# Reshaping a minibinder against a bacterial DUF4303 protein

The surface covered by the starting binder was rich in aspartate and glutamate, with a few aromatic side chains among them. It belonged to a bacterial DUF4303 domain-containing protein, and the partner was a 93-residue minibinder. None of these binders was made or assayed, so all structures and binding effects are predictions.

Target sequence: MLRRCSLETEAVASLLMEVQPALTSAVSTGAREHVARLQAQGIEFYGYALLPGEPFNIGNLVAVTNSEADIQVPPGDEEYFEYRFAVDEWAHWWHDELSAANALLAEANERFASLHTRNPDGFEMDEVEVAYSEGLLEAVVSGLYAAKTSGTFGDKEPFLVVWMSDSDAAIITESVSRLNLPAIADEFIAAF

Starting binder: SIYAGVPKPGSSREELEAARAKILRHLKKSTRRLARLRKKLAELKEELAEADGEDREDVEDAIAFTKSQIASVIRFIASLNRQLAIADELLAQ

Structure prediction before any mutation:
Amino acid sequence: MLRRCSLETEAVASLLMEVQPALTSAVSTGAREHVARLQAQGIEFYGYALLPGEPFNIGNLVAVTNSEADIQVPPGDEEYFEYRFAVDEWAHWWHDELSAANALLAEANERFASLHTRNPDGFEMDEVEVAYSEGLLEAVVSGLYAAKTSGTFGDKEPFLVVWMSDSDAAIITESVSRLNLPAIADEFIAAF
Amino acid sequence: SIYAGVPKPGSSREELEAARAKILRHLKKSTRRLARLRKKLAELKEELAEADGEDREDVEDAIAFTKSQIASVIRFIASLNRQLAIADELLAQ
Repeated sequence: MLRRCSLETEAVASLLMEVQPALTSAVSTGAREHVARLQAQGIEFYGYALLPGEPFNIGNLVAVTNSEADIQVPPGDEEYFEYRFAVDEWAHWWHDELSAANALLAEANERFASLHTRNPDGFEMDEVEVAYSEGLLEAVVSGLYAAKTSGTFGDKEPFLVVWMSDSDAAIITESVSRLNLPAIADEFIAAF
Repeated sequence: SIYAGVPKPGSSREELEAARAKILRHLKKSTRRLARLRKKLAELKEELAEADGEDREDVEDAIAFTKSQIASVIRFIASLNRQLAIADELLAQ
């Protein structure tokens, strides 16, 4: 009884160690294949994002893109950088492009639910929930990074992010810093 | 924490004011996002009325996703309003 939180933490760490390599690989492959299809269709974008379908449920990953033409205000408008960098405002939402990653996430989430009861108000996660969610998101960032370093985006250097709707979580800024050239990352951080 | 800036008892006045400012910024952004999502939902419902076959299924999926996003943002706004009330109470002391 007294060791339940310690046993849950150990079990969650073990679950993450098991899931993270496969999830990283599935995200990398899914992003690479999706971008290849977009390129074959002549679809251009300055930004490519991955985000979970809900802010607390790290699952149902969606790919989101935006092009320069999709920005709803002209350069110089005080809201310009909001529309440029806030993925929630982007135009093109690509569902079902990360099916293998989403299958792994669904299985992981089912196992996690057997180990720990989630806070029903998802905006007030406990320490165990935070560690689990951050561990999954770290694998998603690593997968998108692996796709980038394998040449998925070519020489264009689009803005890349792992986004969280309705959040200012550190992982958003950390993903931008890891995935982008320093000048782009600095521009994002200054705007948010 | 996924949501930095949550006000806590024992925080300095500066920390509470910074938390309050962040909450207000999120409320502004979330309110705008909710309005955009409701507009998108209305447009999707009009498209559904004219959709058939595979196009109908795609529109139905987009409606379900948009409804899920609306529900999420409403819960977030409610949470932010609760935290704003806490921040205001602590600052009044």

The binder's first helix offered Lys22, Lys29, Arg32, Arg33 and Arg36 to target carboxylates. Its second helix laid Phe76 against target Phe123 and Asp166, and Phe65 against a patch including target Trp93 and His95. Each variant was built on the best design so far, called the baseline. All replacements were in the binder.

## p.Arg33Tyr, p.Arg36Glu and p.Arg82Phe

The binder with these replacements was predicted to be a far weaker hit than the baseline. The three arginines had formed salt bridges with the target: Arg33 with Asp88 and Asp166, Arg36 with Glu89, and Arg82 with Asp121. The variant could not be placed reliably. Removing three positive charges and adding a negative one probably suited this acidic surface poorly.

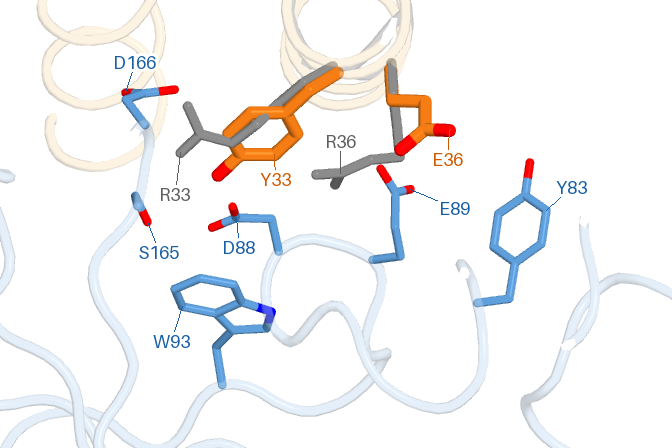
p.Arg33Tyr and p.Arg36Glu laid onto the earlier pose near target Asp88, Glu89 and Asp166, with old side chains gray, new ones orange and target residues blue. Here and below, any dashes link polar atoms that lie close in one sampled model; a bond that most other predictions lack is treated as absent in the text.

## p.Tyr3His, p.Arg36Gln and p.Phe76Thr

With this trio, modelled binding held steady, and the baseline stayed. Binder position 3 only grazed the target with either ring. Gln36 gave up the salt bridge to target Glu89, while Thr76 kept target Asp166 but lost Phe123. Extra packing by binder Phe65 may have compensated.

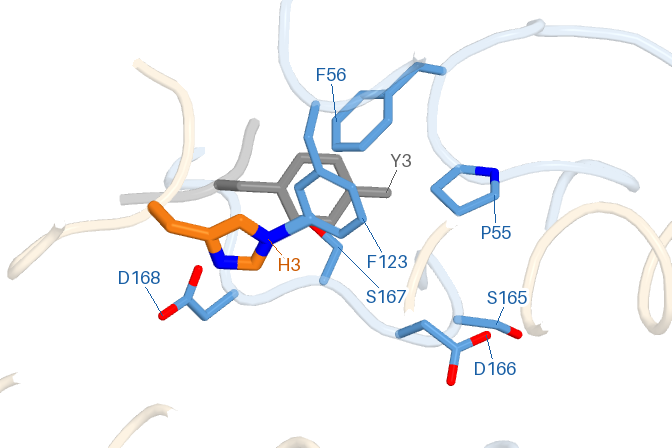
p.Tyr3His near target Phe123, Asp166 and Asp168.

## p.Ser68Asn

In the p.Ser68Asn variant, predicted recognition of the target was intact but no better. Ser68, on the second helix, had hydrogen-bonded to target Glu54, which asparagine merely brushed. That bond appeared dispensable, and the serine was retained.

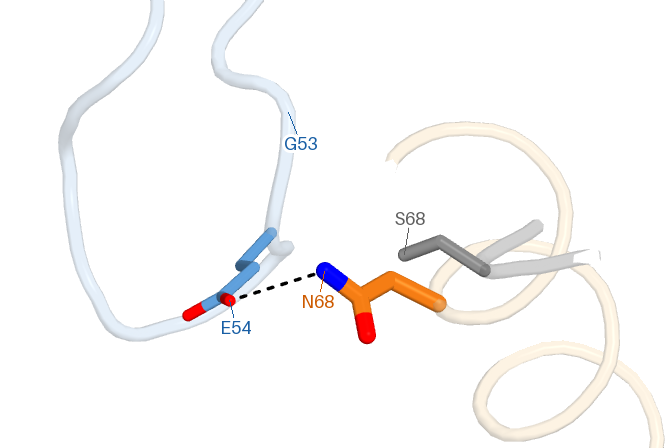
p.Ser68Asn beside target Gly53 and Glu54.

## p.Arg32Gly

When p.Arg32Gly was introduced, computed binding stayed about the same, so the baseline stood. Glycine lost the salt bridge to target Glu79, while binder Ile2 gained packing on target Phe56. Exposed salt bridges often contribute little, because water competes for both charges.

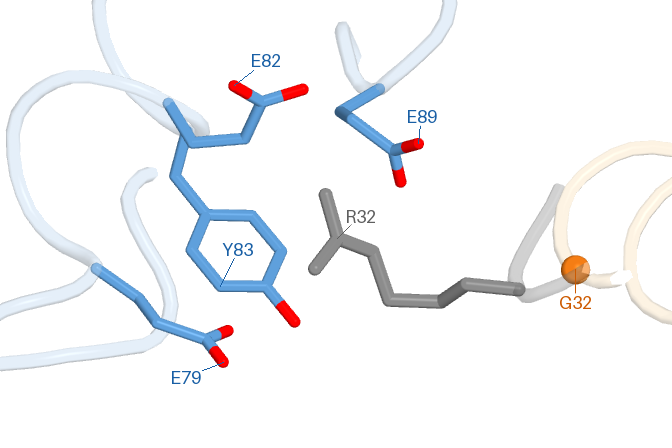
p.Arg32Gly near target Glu79, Glu82 and Glu89.

## p.Ser79Glu

Prediction placed p.Ser79Glu above the baseline, and it was carried forward. Serine had hardly reached target Phe123, whereas the longer glutamate packed against it. Elsewhere, binder Ile2 gained a backbone hydrogen bond to target Asp168, and binder Ser30 bonded to target Asp166 as binder Ser72 let go. Reach and these indirect changes may have outweighed the added negative charge.

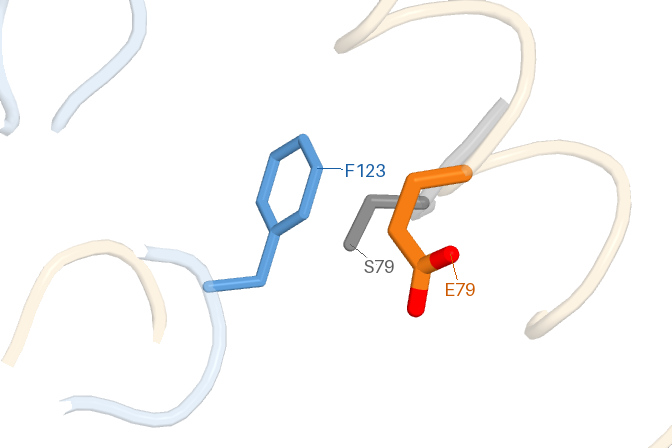
p.Ser79Glu beside target Phe123.

## p.Lys29Arg, p.Arg32Lys and p.Arg33Asn

The binder with these first-helix replacements was a weaker predicted hit and was set aside. Arg29 formed a salt bridge with target Glu82, and Lys32 bridged to target Glu89 instead of Glu79. Neutral Asn33 hydrogen-bonded to target Asp166 but lost both of arginine's salt bridges. That loss was a plausible cause, although it was not isolated.

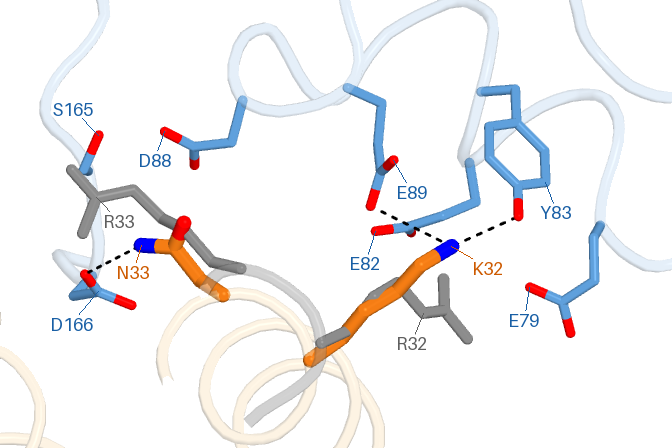
p.Arg33Asn and p.Arg32Lys near target Glu79, Asp88, Glu89 and Asp166.

## p.Tyr3Ala

With p.Tyr3Ala, modelled binding dropped, and tyrosine stayed. Neither side chain made much target contact, but neighboring Ile2 lost its packing on target Pro55 and Ser167 and its backbone bond to Asp168. Since histidine had been tolerated earlier, a ring here may help position the binder's N-terminal loop.

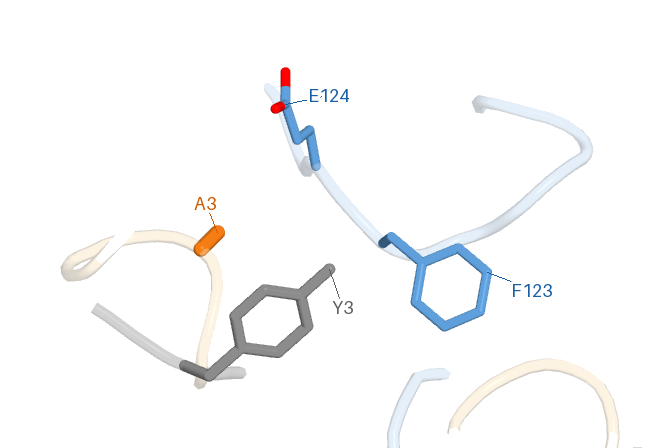
p.Tyr3Ala near target Phe123 and Glu124, with the old binder laid onto the new pose.

## p.His26Asn

In the p.His26Asn variant, predicted recognition was poorer, and the change was discarded. His26, on the first helix, had rested on target Asp168, while asparagine found no lasting contact. Binder Ile2 also lost its backbone bond to that aspartate, suggesting that the histidine supported the surrounding arrangement.

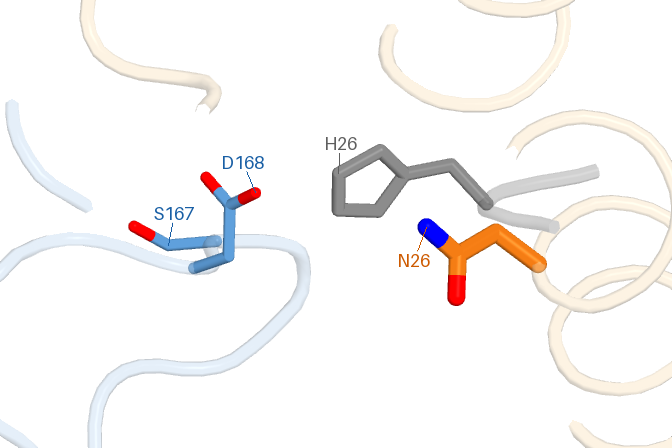
p.His26Asn near target Ser167 and Asp168.

## p.Arg33Lys, p.Ala62Ile and p.Glu79Ser

Introducing these three gave looser computed binding, leaving the baseline in place. Lys33 kept both salt bridges but lost arginine's contacts with target Ser165. Ile62 packed on target His95, as alanine had. Restoring Ser79 removed its packing on target Phe123, and the bonds gained with Glu79 disappeared, so the reversal probably explained at least part of the decline.

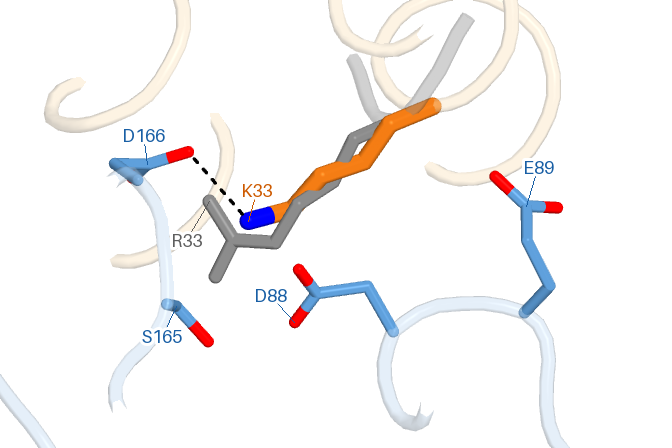
p.Arg33Lys near target Asp88, Ser165 and Asp166.

## p.Ile2Asn, p.Lys29Ala and p.Ser30Asn

Prediction put this combination far below the baseline, and it went no further. Polar Asn2 kept backbone bonding but lost isoleucine's packing on target Pro55 and Phe56. Ala29 touched target Asp88, and Asn30 bonded to the backbone of target Ser165 instead of to Asp166. The binder shifted, and its Arg33 lost both salt bridges. Losing hydrophobic and charged anchors together may explain the size of the drop.

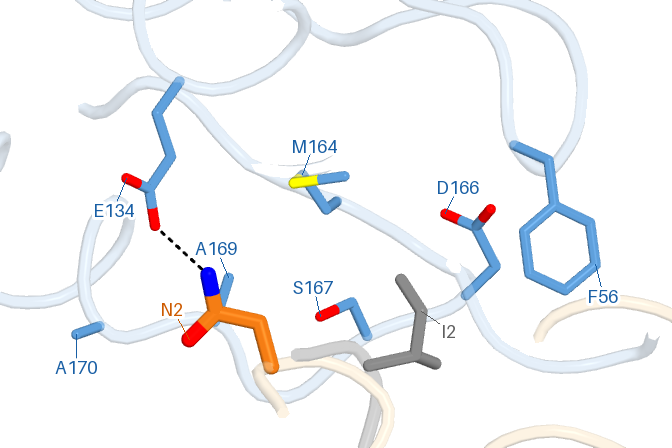
p.Ile2Asn near target Phe56, Ser167 and Ala169.

## p.Ala71Val

The binder with p.Ala71Val was a stronger predicted hit and became the baseline. Neither residue at this second-helix position made steady contact with the target, so the contacts did not explain the gain.

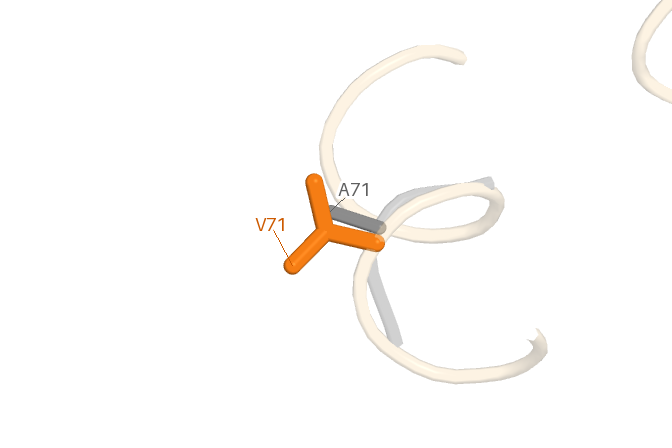
p.Ala71Val, with no target residue close enough to be drawn.

## p.Phe76Tyr

With p.Phe76Tyr, modelled binding was essentially unchanged, and phenylalanine remained. Tyrosine preserved the packing on target Phe123 and Asp166 and added a hydrogen bond to the backbone of target Asp168. However, the pose moved and binder Lys28 and Lys29 lost salt bridges, perhaps cancelling any benefit.

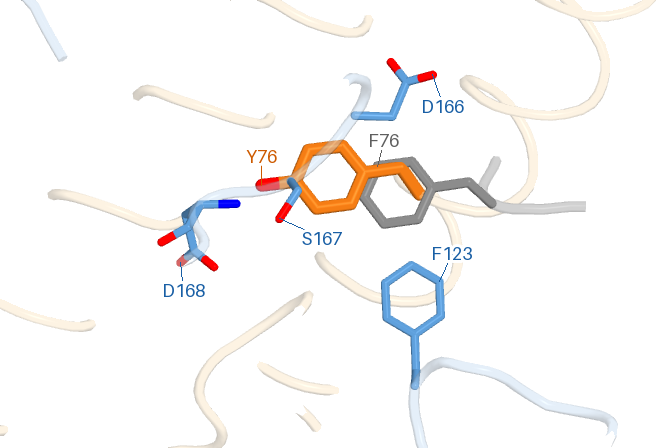
p.Phe76Tyr among target Phe123, Asp166, Ser167 and Asp168.

## p.Lys29Tyr, p.Ala62Leu and p.Phe65His

In this variant, predicted recognition was better, and all three replacements were carried forward. Lys29 had bridged to target Glu82. Tyr29 instead packed on target Glu82, Ala86, Glu89 and Phe192 and hydrogen-bonded to Glu89, using both ring and hydroxyl. Leu62 and His65 left the patch around target His95 as the binder shifted, and binder Lys22 and Arg25 engaged the target's C-terminal end. The new seating may have mattered more than any single replacement.

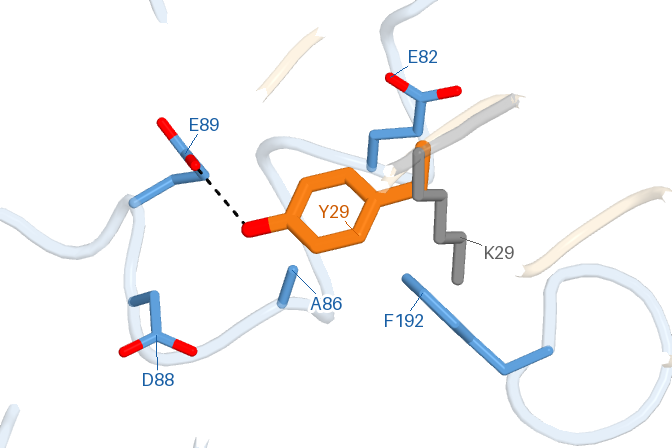
p.Lys29Tyr near target Glu82, Ala86, Glu89 and Phe192, with the old binder laid onto the new pose.

## p.Tyr3His, p.Ala4Met and p.Arg25Met

Introducing this set loosened computed binding, so it was dropped. His3 remained peripheral, and Met4 lost alanine's backbone bond and packing at target Asp168. Met25 packed on target Ala191 and Phe192 but could not reproduce arginine's hydrogen bonds to the backbone of target Ile189 and Ala190. Binder Arg33 also lost its bridge to target Asp88. Any of these losses could have contributed.

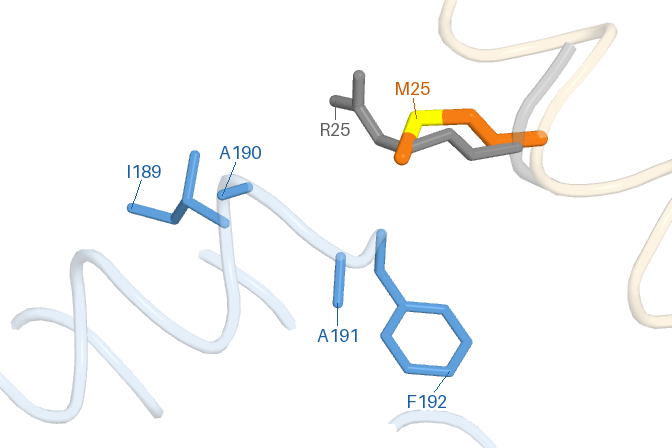
p.Arg25Met beside target Ile189, Ala190, Ala191 and Phe192.

## p.Ile2Val, p.Arg75Lys and p.Leu80Ile

Prediction placed these conservative replacements level with the baseline, which was retained. Val2 kept only the packing on target Pro55. Lys75 stayed on target Phe123 without the bridge to Asp121, and Ile80 lost a faint contact with target Asp168. New contacts from binder Tyr3, Ala4 and Gly5 may have made up the difference.

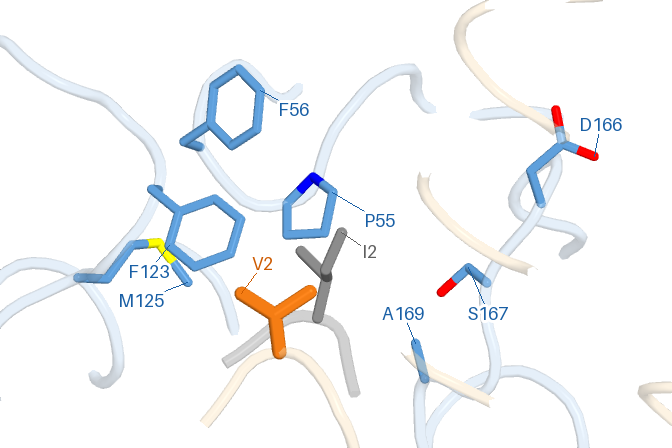
p.Ile2Val near target Pro55, Phe56 and Phe123.

## What the target wants from a binder

The best design carried p.Lys29Tyr, p.Ala62Leu, p.Phe65His, p.Ala71Val and p.Ser79Glu. It was predicted to bind far better than the start, with a confidently modelled interface.

Final binder: SIYAGVPKPGSSREELEAARAKILRHLKYSTRRLARLRKKLAELKEELAEADGEDREDVEDLIAHTKSQIVSVIRFIAELNRQLAIADELLAQ

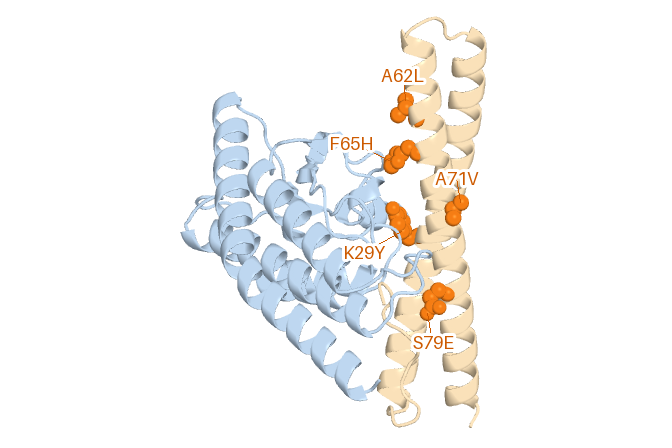
The final complex, with the target pale blue, the binder pale orange and side chains that differ from the start as orange spheres.

On the first helix, the predictions favored Arg33 bridging target Asp88 and Asp166, and His26 against target Asp168. Every variant replacing Arg33 fared worse, though always alongside other changes. The best pose also used the ring of Tyr29 near target Phe192 and the hydrogen-bond donors of Arg25 at the target's C-terminal backbone.

In the N-terminal loop, the predictions favored a hydrophobic residue 2 against target Pro55, a ring at position 3, and backbone bonds to the target's 167–169 stretch. On the second helix, Ser72, Val73, Arg75 and Phe76 covered target Phe123 and Asp166, with position 76 tolerating alternatives. Glu79 and Val71 each helped, perhaps indirectly.

The predictions argued against stripping several arginines, shrinking Tyr3 to alanine, replacing His26 with asparagine, or losing the anchors at positions 2 and 33 together. Positive charge suited this target in specific places, while individual salt bridges, such as that of binder Arg32, could be spared.